# Nanobody mutations against a fish BTB domain-containing protein

The target was a BTB domain-containing protein from teleost fish, possibly just one domain of the full protein.

Target sequence: MRTHPSVASAHAVALLRKLNIQRMEGKFCDCVIRQYLNPGKLYLAHKSVLAASSPVLASLLPSKSVLLELQFPSTTKEVLGSLLEFIYTGILPPADQDDSLLSAATYLQIEELQQALSNITTIYNCDTVEGCVNTSHCFQRGDR

The site consisted largely of loops and strands, presenting exposed backbone, hydrophobic side chains and several charges. The binder was a 112-residue nanobody, numbered here sequentially rather than by an antibody scheme.

Starting binder: EVQLVESGGGLVQAGGSLRLSCVASGITIGDRAMAWYRQPPGNERDWVATINKDRFMSADSVKGRFTVSRDNAKNTLYLQMNSLEPEDTATYYCWDNENEIWGQGTLVTVSS

Folding the sequences together gives this model.
């Protein structure tokens, strides 16, 4: 068996994009998600993808229930849609959601999203700023 | 302007059946994600069922008793309710998930 790393990565991206198309079309979805701050808006998803992305979601997804209600410590109503886009595509939403998105990612233990949001501070070279003890503060200073 | 108008509510005995209609205007419902919600007296609106393209899903409390369908020629979403129970008493709302628009609601009362 022979695998090239760039082929394996391209395969993973292609598969996730196909799953995202299925999600947007409602095909093979077995989960309906809503959050407290936007209770009318429904999001369809695949339980297997959610559980693979989040140990917390894995523990919350009962085998018999279609509806998953989430209450984040966040106040933004867009956070669930942004989480699902990241889970399925790896694409970060616009930066104005970063604080709410980090809170939700921390709550749900979505490590890849936590890392992606934290890695933004390395662009501003926070390691060279004396007294920088919080990468979120480095984000705020680096924007300038 | 987009409007959703529900109809078909009324008083029914436990064990009975009702079919609710939601007629859309200003949009074509086509394959878009649509849903039914209900609001029992003194409670918040609760999800009942969703249809998206080819598939419908429903809450556990109504699974096997309620079905969702649509007739694109009439631009109408339906909720067929069978084996009704007093706990099904609520105002039923149609929801267009894409435009985030509610209908006006239709009252269903299930007597024991």
């Amino acid at each position: 068996m022979r695998t090239h790393p760039s082929v394996a990565s391209a395969h993973a991206v292609a598969l996730l994009r196909k799953l995202n198309i299925q999600r947007m079309e409602g095909k093979f979805c077995d989960c309906v998600i809503r959050q407290y701050l936007n209770p009318g808006k429904l999001y369809l998803a695949h339980k297997s993808v959610l559980a693979a992305s989040s140990p917390v979601l894995a523990s919350l997804l009962p085998s018999k229930s279609v509806l998953l209600e989430l209450q984040f410590p966040s106040t933004t109503k867009e956070v669930l849609g942004s989480l699902l886009e990241f889970i399925y595509t790896g694409i970060l939403p616009p930066a104005d959601q970063d604080d709410s998105l980090l809170s939700a990612a921390t709550y749900l233990q979505i490590e890849e999203l936590q890392q992606a949001l934290s890695n933004i501070t390395t662009i501003y070279n926070c390691d060279t700023v004396e007294g920088c003890v919080n990468t979120s503060h480095c984000f705020q200073r680096g924007d300038r | 302007e987009v409007q959703l108008v529900e109809s078909g509510g009324g008083l029914v005995q436990a064990g009975g059946s009702l079919r609710l209609s939601c007629v859309a205007s200003g949009i074509t419902i086509g394959d878009r994600a649509m849903a039914w919600y209900r609001q029992p007296p003194g409670n918040e609106r609760d999800w009942v069922a969703t249809i998206n393209k080819d598939r419908f899903m429903s809450a556990d409390s109504v699974k096997g008793r309620f079905t969702v369908s649509r007739d694109n020629a009439k631009n109408t979403l339906y909720l067929q309710m069978n084996s009704l129970e007093p706990e099904d008493t609520a105002t039923y709302y149609c929801w267009d998930n894409e435009n985030e628009i509610w209908g006006q609601g239709t009252l269903v009362t299930v007597s024991s």

The binder's CDR2 lay against the target's Glu25, Gly26, Val32 and Leu44, its CDR3 followed the target's Gly40 to Leu42, and framework residues Tyr37 and Trp47 met the target's Leu42. All structures and binding effects here, however plausible, were computed and not measured. Each round mutated the working design, meaning the best binder up to that point.

## Round 1: alanine in place of Lys53, tyrosine in place of Trp95

In CDR2, Lys53 formed a salt bridge with the target's Glu25. In CDR3, Trp95 rested against the target's Gly40 and hydrogen-bonded to its backbone. In terms of predicted binding, the pair made the binder far inferior to the working design and was dropped. No reliable complex emerged. Losing the charge, reshaping the ring or both could have been responsible.

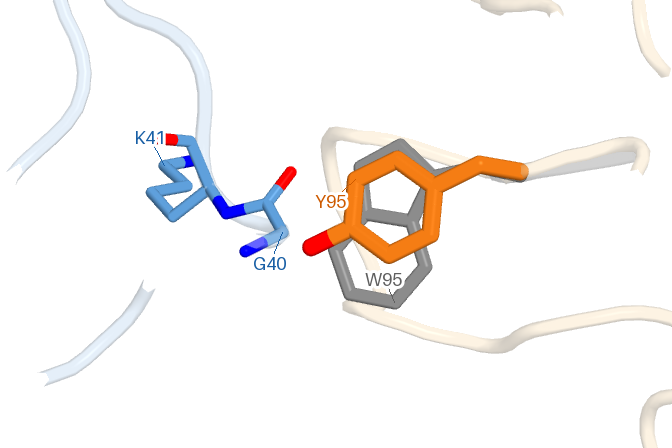
Tyrosine in place of Trp95 near the target's Gly40 and Lys41, with the old side chain gray, the new one orange and target residues blue. Throughout, dashed lines are the polar contacts of just the one model drawn; only those that persist from model to model count as bonds in the text.

## Round 2: tryptophan in place of Met57, tyrosine in place of Glu98

Met57 in CDR2 lay against the target's Cys29, Asp30, Val32, Leu44 and Val66, while Glu98 in CDR3 only grazed the target's Lys41. The binder bearing both mutations was predicted to underperform the working design badly and was discarded. Its placement was too uncertain to show which mutation mattered.

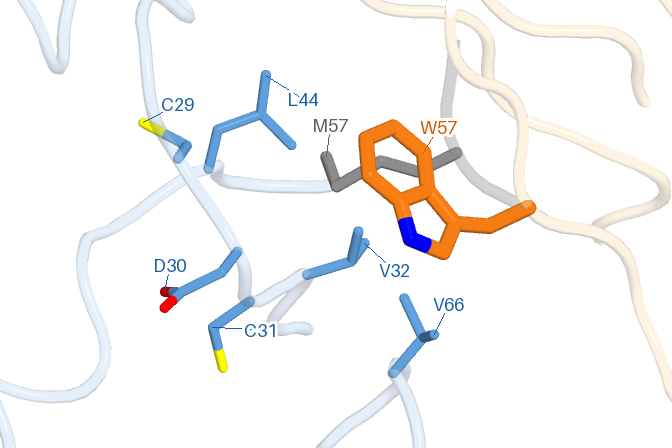
Tryptophan in place of Met57 among the target's Cys29, Val32, Leu44 and Val66.

## Round 3: leucine in place of Lys53, valine in place of Trp95

Lys53 paired with the target's Glu25, and Trp95 covered the target's Gly40. For this variant, modelled association was strongly disfavored, so the working design stayed. No dependable binding arrangement was found. These aliphatic side chains could supply neither the salt bridge nor the hydrogen bond, which may explain the loss.

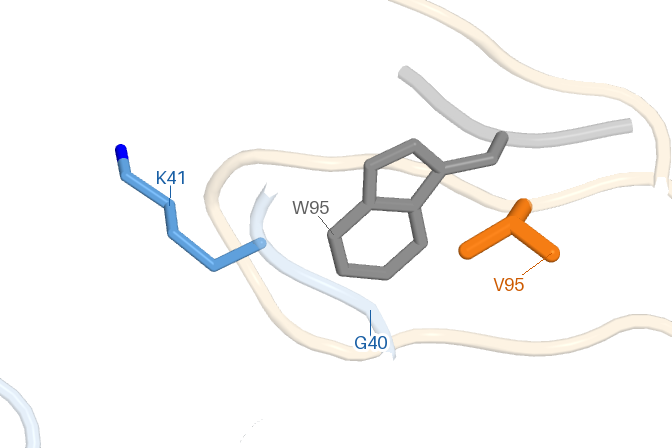
Valine in place of Trp95 beside the target's Gly40 and Lys41.

## Round 4: arginine in place of Ser58

Ser58 in CDR2 just brushed the target's Val66. Binding was computed for the mutation, which neither helped nor hurt appreciably, and serine was kept. Arginine made the same marginal contact, suggesting a position at the edge of the interface.

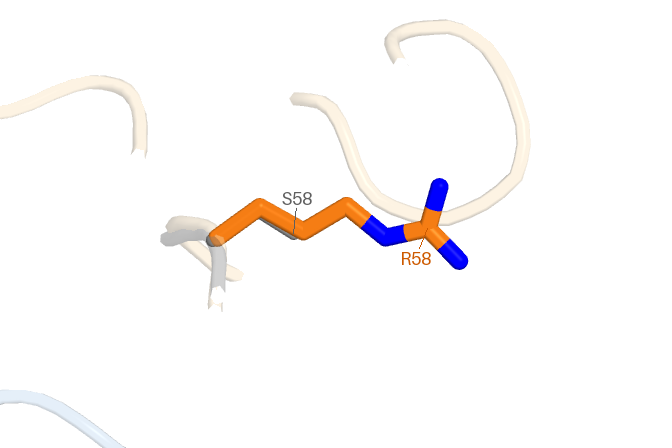
Arginine in place of Ser58, with no target residue close enough to draw.

## Round 5: tyrosine in place of Asn52, phenylalanine in place of Asn97

Asn52 in CDR2 touched the target's Gly26 and Leu44. Asn97 in CDR3 hydrogen-bonded through its backbone to the target's Lys41, and also bonded to the backbone of the target's Leu42. The pair presumably made the binder far inferior in predicted binding and was not kept. The model found no convincing fit, perhaps because rings crowded spaces suited to asparagine.

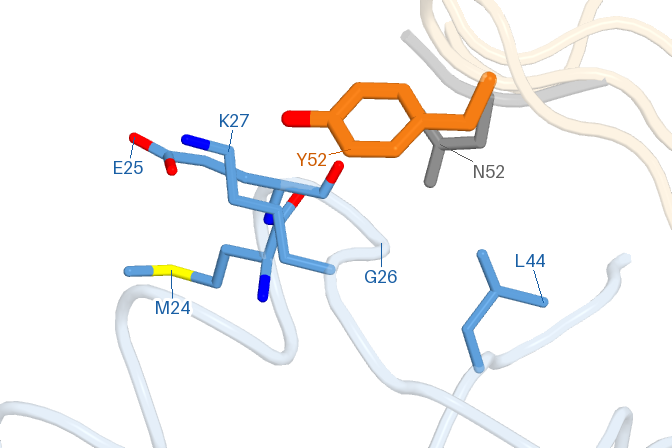
Tyrosine in place of Asn52, overlaid on the earlier pose near the target's Glu25, Gly26 and Leu44.

## Round 6: leucine in place of Ser58, threonine in place of Trp95

Ser58 skimmed the target's Val66, while Trp95 bonded to the target's Gly40. This binder fell far short of the working design in the predictions and was set aside. Its position on the target was unresolved. Since position 58 had tolerated arginine, losing the tryptophan seemed the likelier cause.

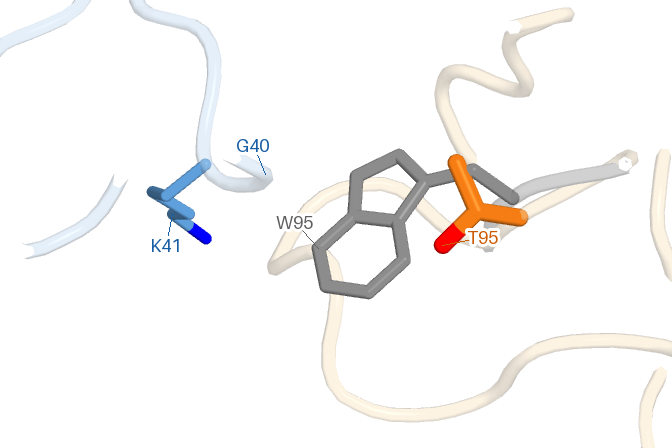
Threonine in place of Trp95, overlaid on the earlier pose beside the target's Gly40 and Lys41.

## Round 7: tyrosine in place of both Arg55 and Asn97

Arg55 in CDR2 lay at the fringe of the target's Gly26, Lys27 and Phe28, and Asn97 bonded to the target's Lys41 and Leu42. Computed association was heavily disfavored relative to the working design, which stood. No trustworthy complex formed. A ring at 97 may have disrupted the hydrogen bonding, though its effect was not isolated.

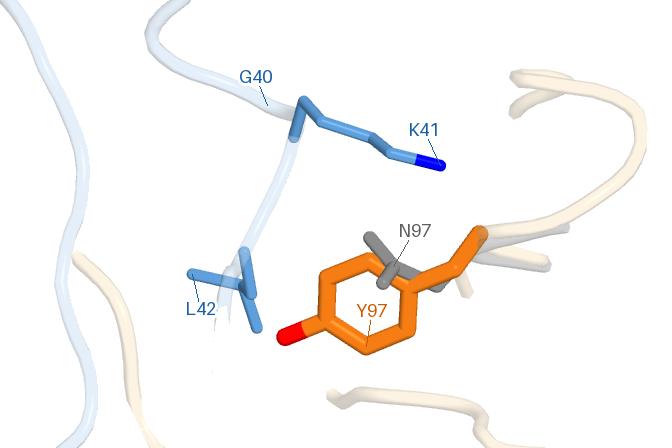
Tyrosine in place of Asn97, overlaid on the earlier pose along the target's Gly40 to Leu42.

## Round 8: glutamate in place of Arg55

Arg55 had only slight contact with the target's Gly26 to Phe28. The mutation greatly helped predicted binding, and the variant became the working design. Glu55 settled against the target's Gly26 and Lys27. Reversing the charge probably turned repulsion from that lysine into attraction.

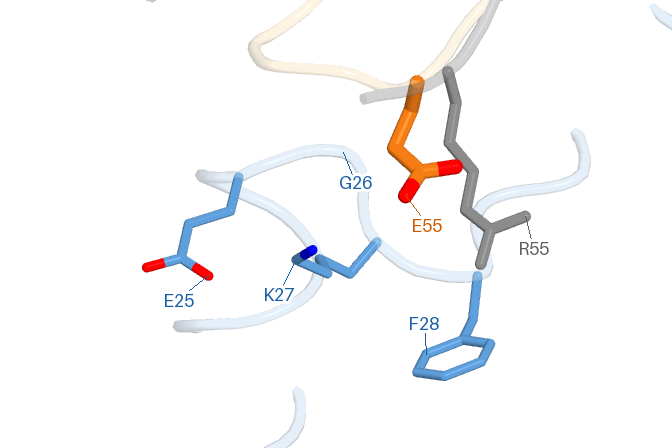
Glutamate in place of Arg55 near the target's Gly26, Lys27 and Phe28.

## Round 9: histidine in place of Trp95, valine in place of Asn97

Trp95 now lay against the target's Gly40 and Lys41, and Asn97 still bonded to the target's Lys41 and Leu42. The pair left the binder far inferior in modelled binding and was dropped. No clear pose emerged. Histidine offered less surface and valine no side-chain hydrogen bond, so either could have loosened CDR3's hold.

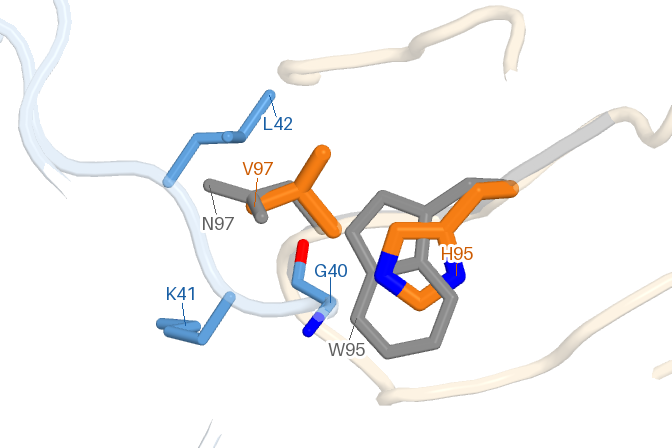
Histidine in place of Trp95 and valine in place of Asn97, overlaid on the earlier pose along the target's Gly40 to Leu42.

## Round 10: tyrosine in place of Asn52, alanine in place of Trp95

Asn52 bonded to the backbone of the target's Met24 and touched its Gly26 and Leu44, while Trp95 bonded to the target's Gly40. The variant was predicted to underperform the working design by a wide margin and was discarded. It could not be placed reliably. Both mutations had also altered residues bonded to target backbone, so neither could be singled out.

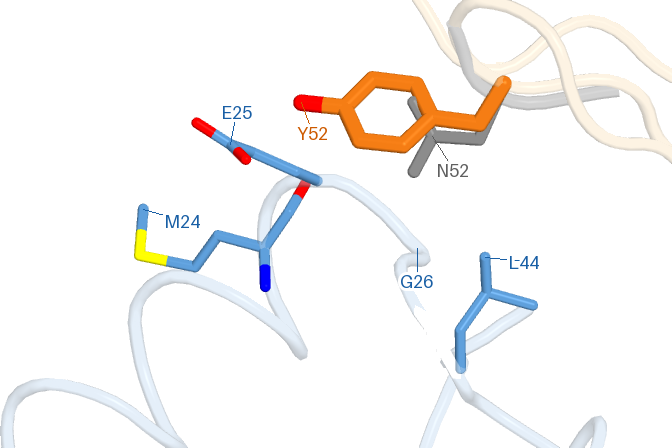
Tyrosine in place of Asn52, overlaid on the earlier pose near the target's Met24, Gly26 and Leu44.

## Round 11: asparagine in place of Ser58, threonine in place of Asn97

Ser58 grazed the target's Val66, and Asn97 held the target's Lys41 and Leu42. Predicted association was strongly disfavored, leaving the working design unchanged. The complex was poorly defined. Threonine is polar, but its short, branched side chain may not have reproduced asparagine's bonding geometry.

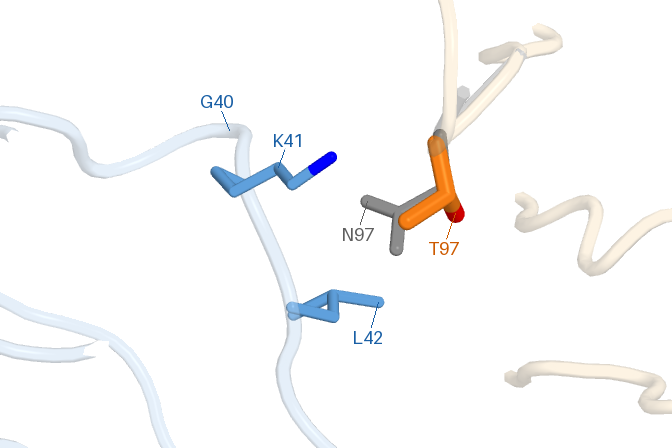
Threonine in place of Asn97, overlaid on the earlier pose beside the target's Lys41 and Leu42.

## Round 12: tryptophan in place of Met57, lysine in place of Ser58

Met57 touched the target's Asp30, Val32, Leu44 and Val66, and Ser58 brushed that same Val66. The pair helped computed binding and was carried forward.

Trp57 lay against the target's Gly26, Val32 and Leu44 and hydrogen-bonded to the backbone of its Cys29. The backbone of the binder's Arg45 also gained a bond to the target's Arg34. Lys58 stayed peripheral, so tryptophan's broad ring and hydrogen-bond donor were the likelier, though unproven, source of the gain. Its poor showing in round 2 may have reflected the accompanying Tyr98 or the Arg55 then present.

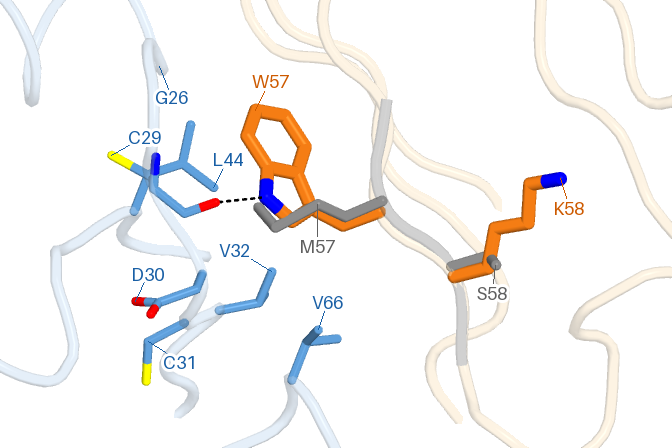
Tryptophan in place of Met57 and lysine in place of Ser58, with the target's Gly26, Cys29, Val32 and Leu44.

## Round 13: tyrosine in place of Lys58

Lys58 scarcely reached the target's Val66. In terms of predicted binding, tyrosine left the binder on par with the working design, and lysine stayed. The ring was just as marginal, again suggesting that this position contributed little.

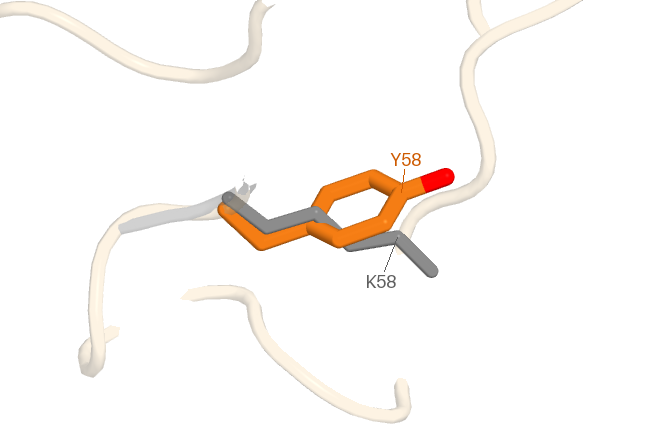
Tyrosine in place of Lys58, with no target residue near enough to show.

## Round 14: aspartate in place of Glu55

Glu55 formed a salt bridge with the target's Lys27. The binder bearing aspartate performed like the working design in the predictions and was not adopted. Asp55 only skimmed the target's Gly26 and Lys27, and the binder's Trp47, Asn52 and Lys53 lost packing against the target's Val66, Leu44 and Glu25, respectively. Having a negative rather than positive charge here apparently mattered more than the salt bridge itself.

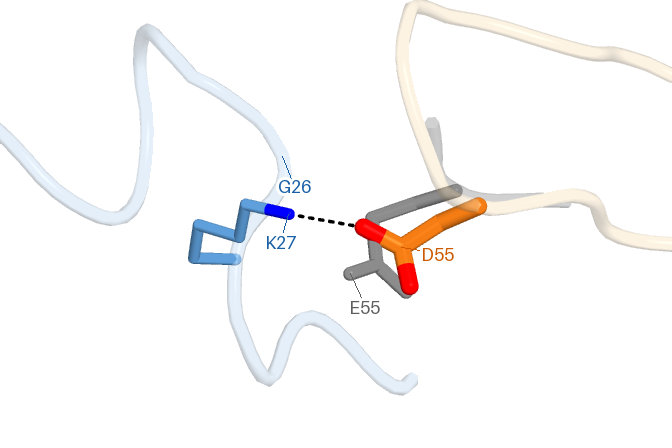
Aspartate in place of Glu55 near the target's Gly26 and Lys27.

## Round 15: valine in place of Lys53, phenylalanine in place of Trp57

Lys53 paired with the target's Glu25, while Trp57 bonded to the target's Cys29 and covered its Gly26, Val32 and Leu44. Modelled association was strongly disfavored, and both mutations were dropped.

Val53 hardly reached the target's Glu25. Phe57 touched the target's Cys29, Asp30, Val32 and Val66 but had no donor for the hydrogen bond. The binder's Arg45 and Glu55 also lost their bonds to the target's Arg34 and Lys27. Together these polar losses plausibly explained the decline.

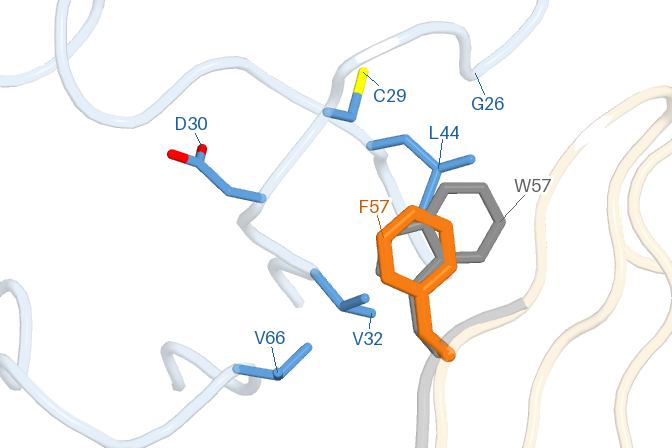
Phenylalanine in place of Trp57 among the target's Cys29, Asp30, Val32 and Val66.

## Round 16: arginine in place of Thr50, alanine in place of Asn97

Thr50 in CDR2 and Asn97 both touched the target's Leu42, the asparagine also bonding to its backbone. The pair severely hurt predicted binding and was rejected. No credible arrangement resulted. A long, charged side chain beside leucine and the loss of the amide were both possible causes.

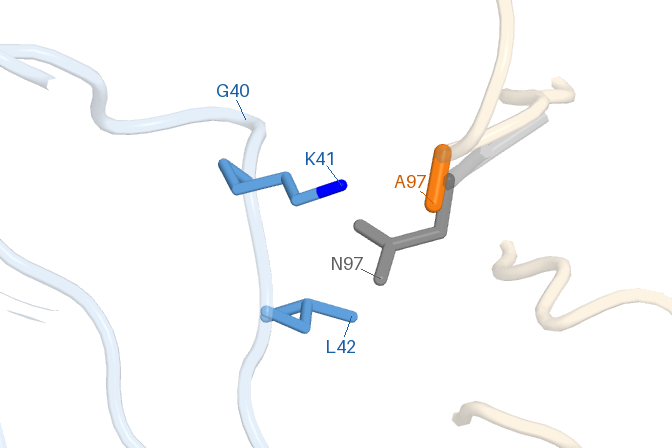
Alanine in place of Asn97, overlaid on the earlier pose along the target's Gly40 to Leu42.

## Round 17: leucine in place of Ala33, lysine in place of Asn52

Ala33 in CDR1 had no consistent target contact. Asn52 bonded to the backbone of the target's Glu25 and touched its Leu44. The pair made the binder superior in predicted binding, and it became the working design.

Leu33 reached the target's Leu42 and Leu44, probably filling hydrophobic space that alanine left open. Lys52 lay along the target's Glu25 and Leu44 without a salt bridge, and the binder's Glu55 lost its bridge to the target's Lys27. Neither mutation was tested alone, so the credit could not be divided.

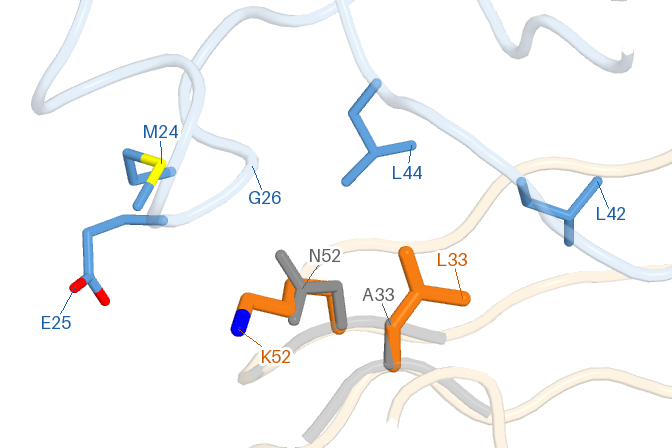
Leucine in place of Ala33 and lysine in place of Asn52, with the target's Glu25, Leu42 and Leu44.

## Round 18: glutamate in place of Leu33, threonine in place of Asn97

Leu33 rested against the target's Leu42 and Leu44, and Asn97 bonded to the target's Lys41 and Leu42. The variant was predicted to underperform the working design greatly and was discarded.

The binder docked differently, with Glu33 bonding to the target's Ser65 and touching its Leu67, and Thr97 meeting the target's Lys64 and Ser65. A charge facing the leucines, the missing amide or both may have destabilized the original arrangement.

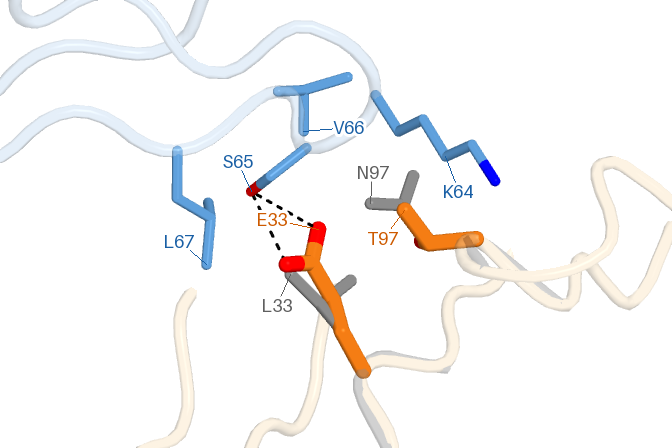
Glutamate in place of Leu33 and threonine in place of Asn97, with the old binder overlaid on the new pose near the target's Lys64 to Leu67.

## The final design

The best design came from round 17 and differed from the start by Leu33, Lys52, Glu55, Trp57 and Lys58. It was predicted to bind far better than the starting binder, with a confidently modelled interface.

Final binder: EVQLVESGGGLVQAGGSLRLSCVASGITIGDRLMAWYRQPPGNERDWVATIKKDEFWKADSVKGRFTVSRDNAKNTLYLQMNSLEPEDTATYYCWDNENEIWGQGTLVTVSS

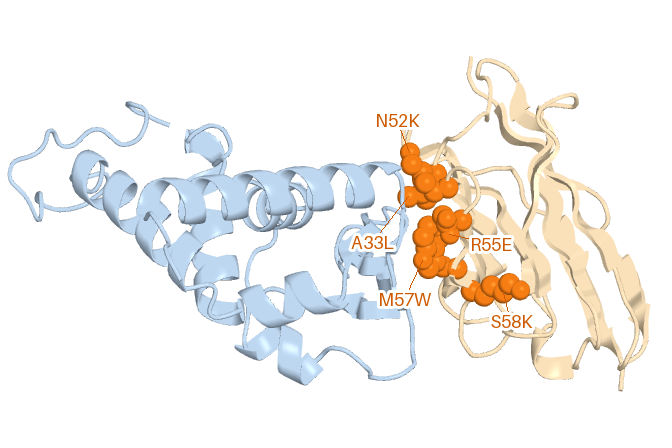
The final complex, with the target pale blue, the binder pale orange and the side chains that differ from the start as orange spheres.

## What the target wants from a binder

The predictions favored hydrophobic cover for the target's Val32, Leu42 and Leu44, supplied by the binder's Leu33, Tyr37, Trp47, Thr50 and Trp57. They also favored side chains that hydrogen-bond to exposed target backbone: Trp57 to the target's Cys29, Tyr37 and Trp95 to its Gly40, and Asn97 to its Leu42. Every variant replacing Trp95 or Asn97 fared far worse, although each carried a second mutation.

Around this core, the predictions favored an acidic residue at binder position 55, near the target's Lys27, and the best design kept Lys52 and Lys53 near the target's Glu25 and Glu100 paired with the target's Lys41. Position 58 tolerated varied side chains. The clearest thing to avoid was arginine at 55. Paired mutations also cautioned against removing the charge at 53, placing tyrosine at 52 or phenylalanine at 57, and putting charges at 33 or 50, facing the target's leucines.